Redesigning an antibody against ParE

The target was the plasmid stabilization system protein ParE, from Micrococcales.

Target sequence: MTLRVGFHPDAVRELDDAIQWYDQGGQLRGARFRTDVNRVIDRLLEWPESAETIPDAPAGRVFRHAKVPHSHYRLVYYLTDEAVKIVAIAHERRMPLYWSGRD

Starting antibody Fv, with each chain numbered sequentially: VH: QVQLQQPGAELVKPGASVKLSCKASGYPFREKDMNWVKQRPGQGLEWIGNILPVIEHIHYNEKFKNKATLTVDTSSSTAYMQLSSLTSDDSAVYYCANIEFDTAYWGQGTLVTVSA VL: DIVMTQAAPSVPVTPGESVSISCRSSKSLLGPKGKIFLYWFLQRPGQSPQLLIYRISNRFSGVPDRFSGSGSGTAFTLRISRVEAEDVGVYYCLQDIEFPLTFGAGTKLELK

Predicted starting complex, target first:
């Protein structure tokens, strides 16, 4: 079965913000971040349950996170029947579980 | 109201390329897959591939990976498909379509005619 | 690739009759959490396809309740009760469980 990729609107905004921040250090840095995000997503589509689970998340779902290489960000996601649902592009210094109300 | 606007027709010569457009409105373009589908005259539907605009993540049908190139311009909410090295077999209607878990919306299609 | 087979290329019908259109898949469309990834589209003459049924039995918004879908992992049926003139067109099944997405060859509904 082939999973799709879904983004929560807040995760889209966080992705844009991260790319823009890296672009301040040069156009290649934002593009490389997007490429690394894509690579992580490809790995998750092949191995959806490979990333570390996040304990103590409410709502009865299993949330996982995967590091984006060469960055201070992690993809936070859960799985549905049809998709890898990306709920956050979370900077490592943000409050734990700040995304936990996202569906 | 979801709308996918496509030009009605393109007339092209064999060996050339054409870039087809699909302008989307009425839904969050960046967050949803855009699919492309081929239909030859009087024939069925063939899926070419899709693209997720927010990260430009693409899947191609193996049959079309050397024929079609999918791109997007998120600033104008427009998806593109370039068809290369055109032959008469490429003469068809090409649809863009948003096909999701519980919804689907189609453009009106672009008729591509490849003639000498 | 998953082959989708619609064995009947056309089905003649008298207005007011009920009809069934069949589709079979070469592989189960049952996902691991029990959903079946089978979709039905109608393409009326001169128009683009439109969604009728998603995930085997769910009617899309605005689709009349005379359309219903049923089936199991590899065999699927679209039922149209009390066919109307506006139902004329080609009906396609689509599987969306794996890439490439694949359609059946279509079944043309024709008025007698």
């Amino acid at each position: 079965m082939t999973l799709r990729v879904g983004f929560h609107p807040d995760a889209v905004r966080e992705l844009d913000d991260a790319i823009q921040w890296y672009d301040q250090g040069g156009q290649l840095r934002g593009a490389r971040f997007r490429t690394d995000v894509n690579r992580v997503i490809d790995r998750l589509l092949e191995w959806p349950e490979s990333a570390e689970t996040i304990p103590d998340a409410p709502a009865g779902r299993v949330f996982r996170h995967a590091k984006v290489p060469h960055s201070h960000y992690r993809l936070v996601y859960y799985l549905t029947d049809e998709a890898v649902k990306i709920v956050a592009i979370a900077h490592e210094r943000r409050m734990p579980l700040y995304w936990s109300g996202r569906d | 109201q979801v709308q996918l606007q496509q030009p009605g027709a393109e007339l092209v010569k064999p060996g050339a390329s054409v870039k087809l457009s699909c302008k989307a409105s009425g839904y969050p373009f960046r967050e949803k897959d855009m699919n492309w589908v081929k239909q030859r005259p009087g024939q069925g539907l063939e899926w070419i591939g899709n693209i997720l605009p927010v990260i430009e993540h693409i899947h191609y049908n193996e049959k079309f990976k050397n024929k079609a190139t999918l791109t997007v311009d998120t600033s104008s909410s427009t998806a593109y498909m370039q068809l290369s090295s055109l032959t008469s077999d490429d003469s068809a209607v090409y649809y863009c379509a948003n096909i999701e878990f519980d919804t689907a919306y189609w453009g009106q299609g672009t008729l591509v005619t490849v003639s000498a | 690739d998953i082959v989708m087979t619609q064995a009947a290329p056309s089905v003649p019908v008298t207005p007011g009759e009920s009809v069934s259109i069949s589709c079979r898949s070469s592989k189960s469309l049952l996902g691991p959490k029990g959903k079946i990834f089978l979709y039905w589209f109608l393409q009326r003459p001169g128009q683009s396809p439109q969604l009728l049924i998603y995930r085997i039995s769910n009617r899309f918004s605005g689709v009349p309740d005379r359309f219903s879908g049923s089936g199991s992992g590899t065999a699927f049926t679209l039922r149209i009760s009390r066919v109307e003139a506006e139902d004329v067109g080609v009906y396609y099944c689509l599987q969306d469980i794996e890439f490439p997405l694949t359609f059946g060859a279509g079944t043309k509904l024709e008025l007698k």

Every structure and binding outcome here was predicted by computer, and none was measured in the laboratory.

We began with H:Phe101 to Tyr in the heavy chain and L:Ile97 to Tyr in the light chain. The phenylalanine lay against Glu82 of the target, whose residues carry no prefix. The isoleucine touched Met1 and made a backbone hydrogen bond with Thr2. Against the starting antibody, predicted binding was stronger, and this became the parent sequence, the best design so far and the base for further substitutions. Both tyrosines kept the old contacts, while H:Ile99 gained a backbone hydrogen bond to Arg4 and L:Lys33 reached Thr80. The fit may have tightened through either substitution.

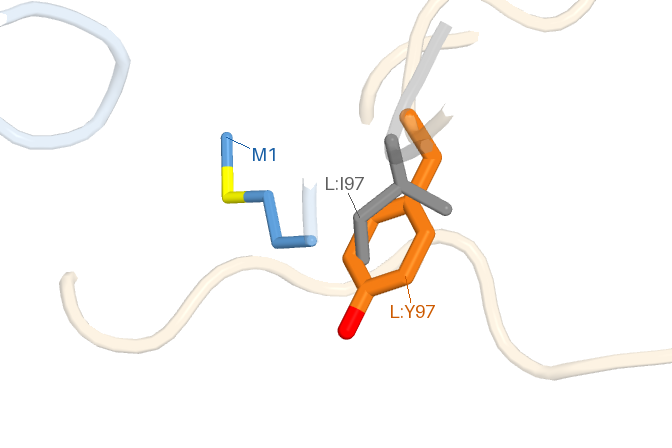
L:Ile97 to Tyr beside Met1, with the old side chain gray, the new one orange and the target blue. The close-ups each come from a single predicted structure, whose polar contacts are dashed; the discussion ignores those that don't recur across predictions.

The second step combined H:Val54 to Ser, H:Glu56 to Asp, H:Tyr101 to Asp and L:Asp96 to Tyr. The old residues had, respectively, covered Phe7 and Val12, grazed Arg34, leaned on Glu82 and formed a salt bridge with Arg4. The modelled interface was plausibly far less stable, so the parent stayed. No reliable bound structure emerged. Serine on a hydrophobic patch and aspartate beside a glutamate were both reasonable suspects.

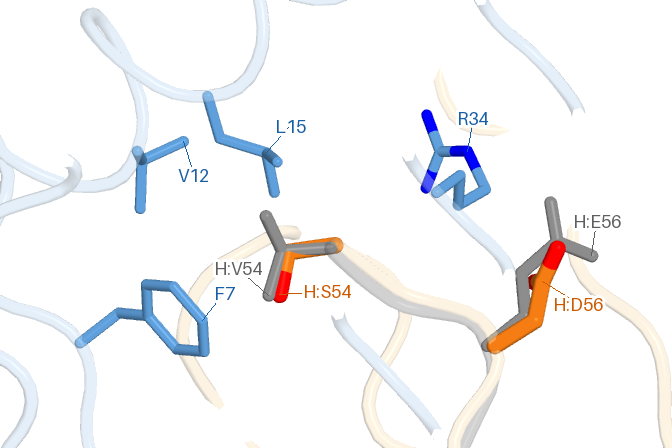
H:Val54 to Ser and H:Glu56 to Asp, with Phe7, Val12, Leu15 and Arg34.

Next came H:Glu31 to Leu, where the glutamate rested on Pro9 and Val12, and L:Asp96 to Thr, at the salt bridge with Arg4. Carrying these, the antibody was predicted to be a stronger binder, and both were kept. Leucine covered the same nonpolar pair, probably a better match than a charged group. Threonine made a backbone hydrogen bond to Arg4, and H:Tyr101 gained a hydrogen bond to Asp81. Arg4 lost its salt bridges to both L:Asp96 and H:Asp33, so these were apparently dispensable.

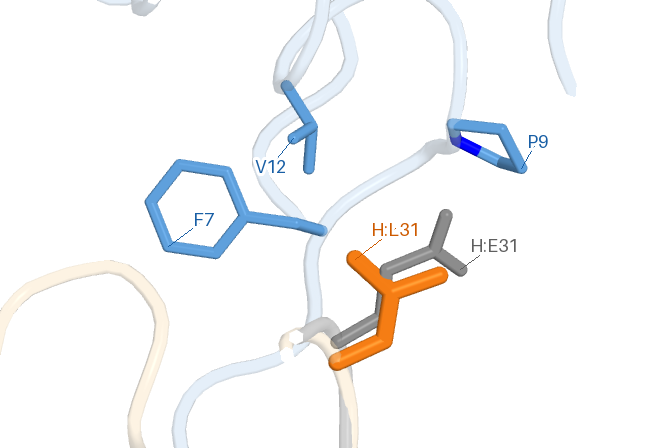
H:Glu31 to Leu, with Phe7, Pro9 and Val12.

Step four changed H:His57 to Arg and L:Tyr97 to Trp. The histidine had hydrogen-bonded to Asp42, and the tyrosine lay along Met1 and Thr2. Compared with the parent sequence, computed binding was far weaker, and we kept neither. Arginine formed a salt bridge with Asp42 and touched Leu45, and tryptophan preserved the tyrosine's contacts. H:Tyr101 stopped packing on Asp81, and L:Phe37 left Met1. Extra bulk may have shifted the loops, but the contacts hardly explained so large a drop.

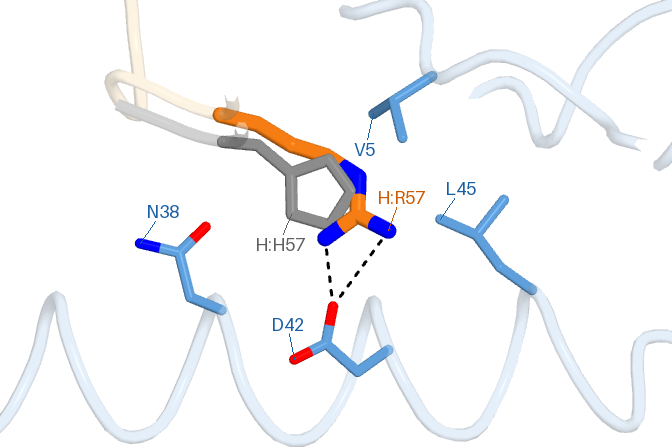
H:His57 to Arg, with Val5, Asn38, Asp42 and Leu45.

Step five paired H:Leu31 to Tyr, over Pro9 and Val12, with L:Phe37 to Arg, at a ring touching Met1 and Glu82. The predicted interface was plausibly much less stable, and the pair was dropped. Tyrosine retained only Val12. Arginine bonded to the backbone of Thr2 rather than pairing with Glu82, and H:Tyr101 lost Asp81. The lost packing probably outweighed the new hydrogen bond.

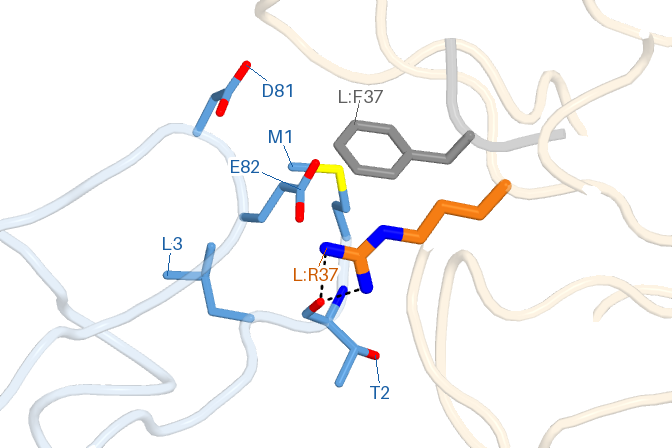
L:Phe37 to Arg, with Met1, Thr2, Asp81 and Glu82.

We then tried H:Arg30 to Pro and H:Tyr101 to Asn. The arginine formed a salt bridge with Asp16, and the tyrosine engaged Asp81 and Glu82. This variant was probably a weaker binder in the model, so the parent remained. Proline made no lasting contact, and asparagine reached only Glu82. A new salt bridge from L:Lys35 to Glu82 apparently did not compensate.

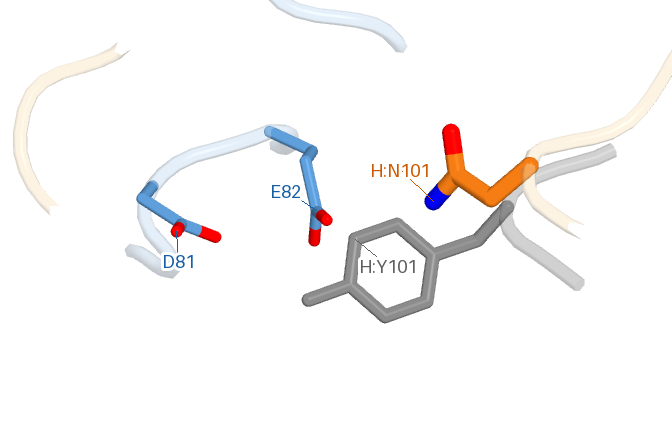
H:Tyr101 to Asn, with Asp81 and Glu82.

Step seven brought H:Leu31 to Arg, at Pro9 and Val12, together with L:Thr96 to Phe, L:Tyr97 to Asn and L:Phe99 to Tyr, in the loop running along Met1, Thr2 and Arg4. Predicted binding against the parent was far weaker, and all were discarded. Arginine added contacts with Phe7, and L:Phe96 leaned on Arg4. However, L:Asn97 no longer covered Met1, L:Tyr99 kept only its packing on Thr2, and H:Tyr101 lost Asp81. Loosening the hold on the target's N-terminus may have mattered most.

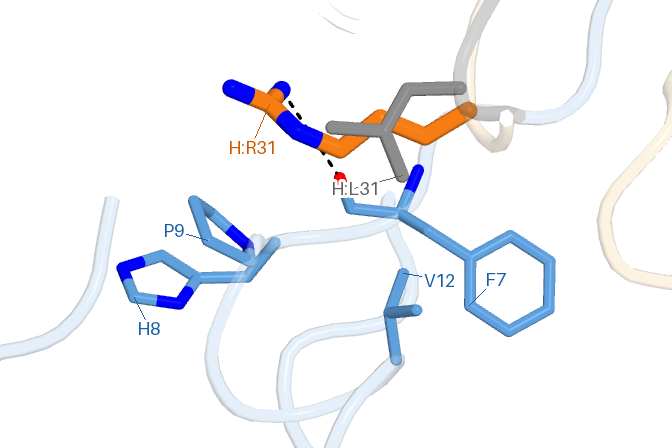
H:Leu31 to Arg, with Phe7, His8, Pro9 and Val12.

Step eight made H:Arg30 to Thr, H:Leu31 to Val, H:Ile55 to Asn and L:Tyr97 to Lys. The isoleucine had rested on Phe7 and Ile41, with a backbone hydrogen bond to Asn38, while the others met Asp16, Pro9 and Val12, and Met1 and Thr2. The computed interface was plausibly far less stable, leaving the parent unchanged. The model could not place this antibody with confidence. Removing a salt bridge while putting polar groups on hydrophobic surfaces offered several possible causes.

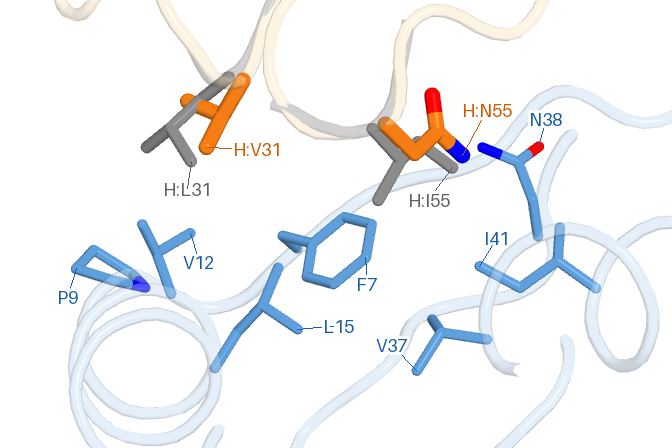
H:Ile55 to Asn and H:Leu31 to Val, overlaid on the parent's pose, with Phe7, Pro9, Val12, Asn38 and Ile41.

In step nine the substitutions were H:Arg30 to Pro, H:Leu31 to Phe, H:Tyr101 to Phe and L:Tyr97 to Arg. They fell opposite Asp16, Pro9 and Val12, Asp81 and Glu82, and Met1 and Thr2, respectively. With them, the antibody was expected to be a much weaker binder, and they were set aside. Again the bound structure was uncertain. Proline could not pair with Asp16, and phenylalanine lacked a hydroxyl for Asp81, though neither effect was isolated.

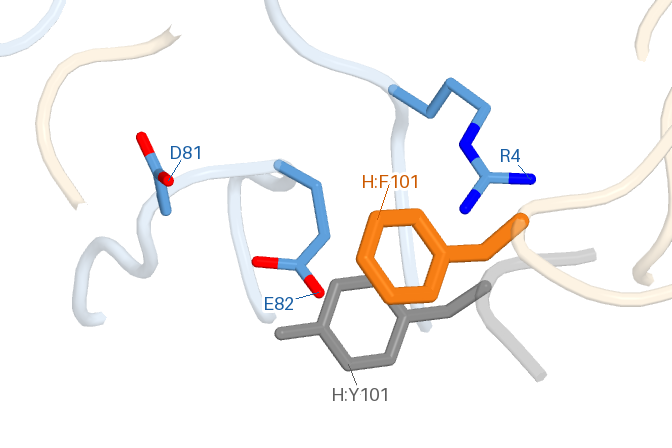
H:Tyr101 to Phe, with Arg4, Asp81 and Glu82.

Step ten combined H:Ile55 to Val, H:Asp102 to Glu, L:Gly31 to Thr and L:Phe99 to Leu. The isoleucine sat on Phe7 and Ile41, the aspartate had no regular partner, the glycine skimmed Met1, and the phenylalanine lay on Thr2 and Arg4. Versus the parent sequence, predicted binding was stronger, and all four went forward. Valine kept the isoleucine's contacts, leucine held Thr2 but released Arg4, and glutamate stayed clear of the target. Threonine packed on Met1 and hydrogen-bonded to Asp81, which H:Tyr101 gave up. H:His57 also settled against Asn38 and Ile41. Filling the space beside glycine and trimming bulk elsewhere may both have helped.

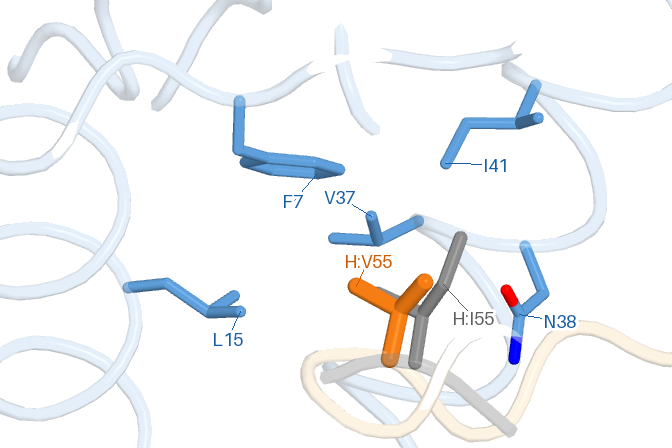
H:Ile55 to Val, with Phe7, Asn38 and Ile41.

From there we tried H:Val55 to Ile, at Phe7 and Ile41, and L:Tyr97 to Arg, at Met1 and Thr2. The modelled interface was plausibly much less stable, so neither was retained. Isoleucine touched Asn38 in place of Ile41. Arginine still touched Met1 but lost the backbone bond with Thr2, and L:Thr31 and L:Glu98 came off Met1. Since earlier parents had tolerated the isoleucine, arginine was the likelier cause.

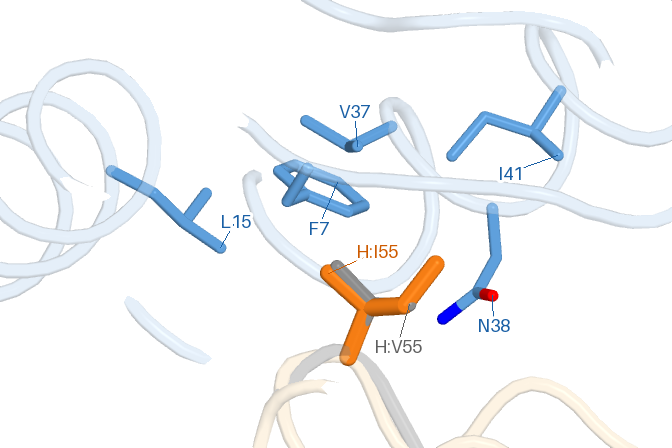
H:Val55 to Ile, with Phe7, Asn38 and Ile41.

Step twelve changed H:Arg30 to Phe, at the Asp16 salt bridge, and H:His57 to Thr, where histidine met Asn38, Ile41 and Asp42. The result was predicted to be a far weaker binder, and the parent stood. No dependable complex was obtained. Phenylalanine offered Asp16 no charge, and threonine may have been too short to reach Asp42.

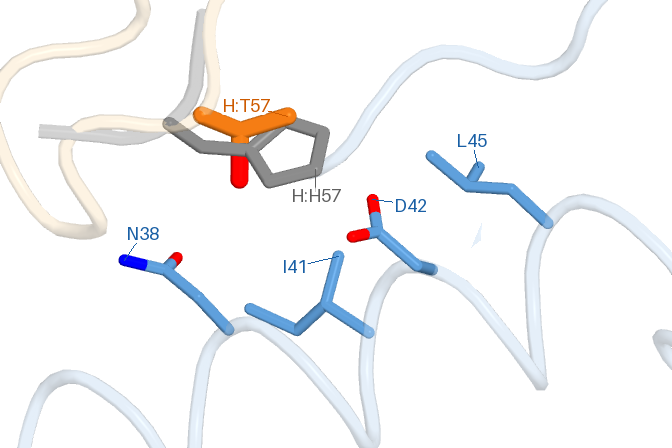
H:His57 to Thr, overlaid on the parent's pose, with Asn38, Ile41, Asp42 and Leu45.

Step thirteen was a single substitution, L:Phe37 to Leu, at the ring touching Met1 and Glu82. Relative to the parent, computed binding was stronger, and leucine was adopted. It touched only Glu82, but L:Arg55 gained a salt bridge to that residue, L:Thr31 packed on Asp81, and H:Glu100 made a backbone hydrogen bond to Arg4. A smaller nonpolar side chain probably let its neighbours close in.

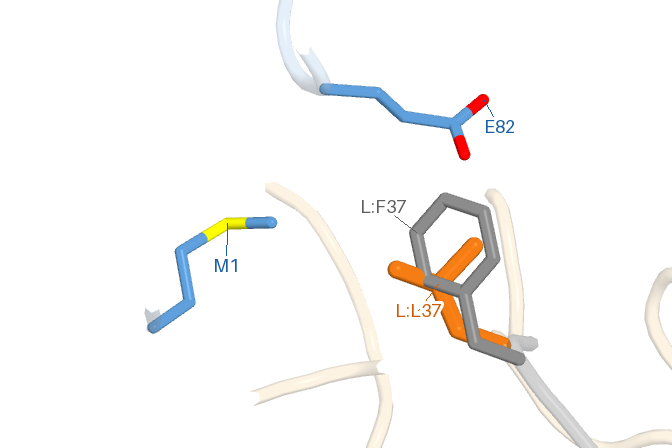
L:Phe37 to Leu, with Met1 and Glu82.

Step fourteen introduced H:Leu31 to Tyr, H:Val54 to Tyr, H:His57 to Lys and L:Lys35 to Tyr. The leucine touched Val12, the valine Phe7 and Val12, and the histidine Asn38, Ile41 and Asp42, while the lysine paired with Glu82. The predicted interface was plausibly far less stable, and the set was rejected. The antibody's placement was unresolved. Two large rings may have crowded Val12, and the lysine's charge was gone as well.

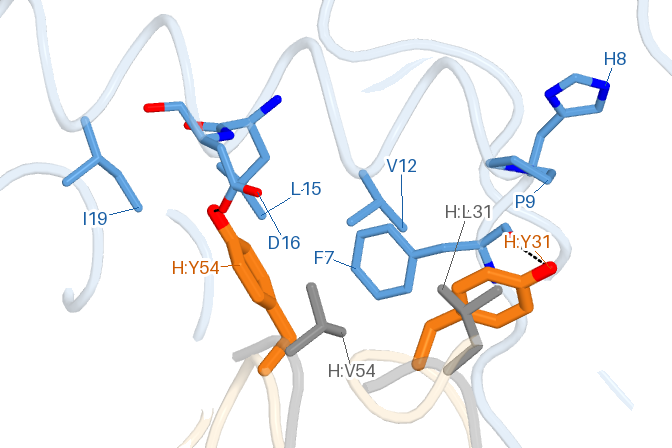
H:Val54 to Tyr and H:Leu31 to Tyr, with Phe7, Pro9, Val12 and Leu15.

We next made L:Glu98 to Asp, at a residue resting on Met1. Carrying it, the antibody was probably no different a binder in the model, so glutamate stayed. Aspartate still touched Met1 and added hydrogen bonds to the backbone of Met1 and Thr2. Such bonds may gain little when they merely replace bonds to water.

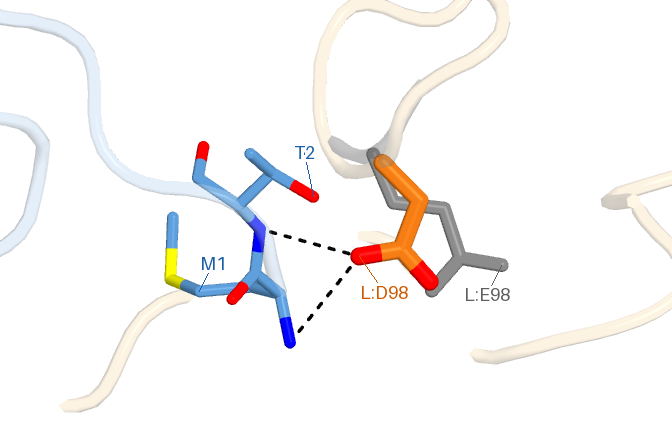
L:Glu98 to Asp, with Met1 and Thr2.

Step sixteen paired L:Lys35 to Asp, at the Glu82 salt bridge, with L:Tyr97 to Phe, along Met1 and Thr2. Against the parent sequence, predicted binding was far weaker, and both were left behind. Phenylalanine kept the tyrosine's contacts, whereas aspartate put a negative charge beside Glu82. Packing on Val12 and Asp81 also lapsed, as did the H:Glu100 bond to Arg4. Charge repulsion was the likeliest explanation, though the missing hydroxyl could have contributed.

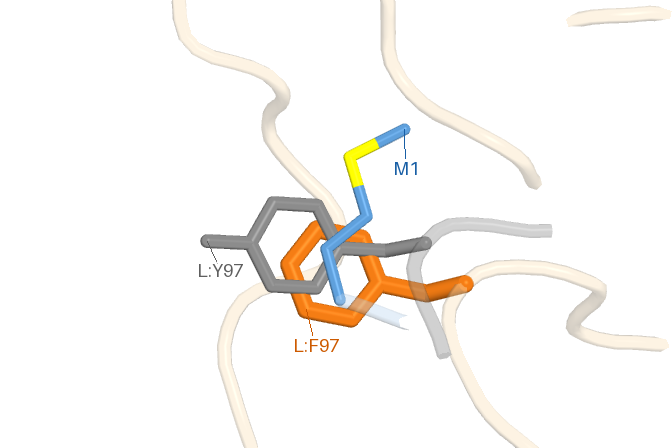
L:Tyr97 to Phe, with Met1.

The best design was therefore the one from step thirteen, predicted to bind far better than the start and with a confidently modelled interface. It carried the new residues H:Leu31, H:Val55, H:Tyr101, H:Glu102, L:Thr31, L:Leu37, L:Thr96, L:Tyr97 and L:Leu99.

Final sequence: VH: QVQLQQPGAELVKPGASVKLSCKASGYPFRLKDMNWVKQRPGQGLEWIGNILPVVEHIHYNEKFKNKATLTVDTSSSTAYMQLSSLTSDDSAVYYCANIEYETAYWGQGTLVTVSA VL: DIVMTQAAPSVPVTPGESVSISCRSSKSLLTPKGKILLYWFLQRPGQSPQLLIYRISNRFSGVPDRFSGSGSGTAFTLRISRVEAEDVGVYYCLQTYELPLTFGAGTKLELK

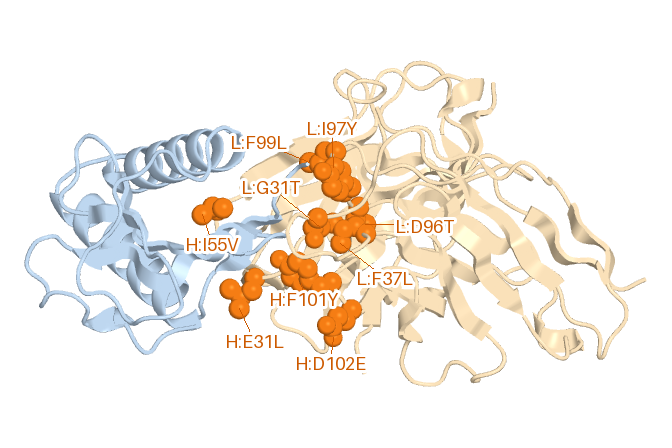
The final complex, with the target pale blue, the antibody pale orange and the side chains that differ from the start as orange spheres.

So what did this target want? Over Val5, Phe7 and Val12, the predictions favored modest aliphatic side chains: H:Leu31, H:Leu52, H:Val54 and H:Val55. Around that patch they favored H:Arg30 for Asp16 and H:His57 for Asn38, Ile41 and Asp42. At the N-terminus they favored L:Tyr97 on Met1, with backbone hydrogen bonds to Thr2 and Arg4 rather than salt bridges to Arg4. Asp81 and Glu82 suited the positive charges of L:Lys33, L:Lys35 and L:Arg55, alongside L:Thr31, H:Tyr101 and a compact L:Leu37.

The predictions argued against acids facing Glu82, bulky or polar residues on the hydrophobic patch, and replacing H:Arg30, H:His57 or L:Tyr97. Most of these preferences came from combined substitutions, and only the gain from L:Leu37 was established on its own within the model.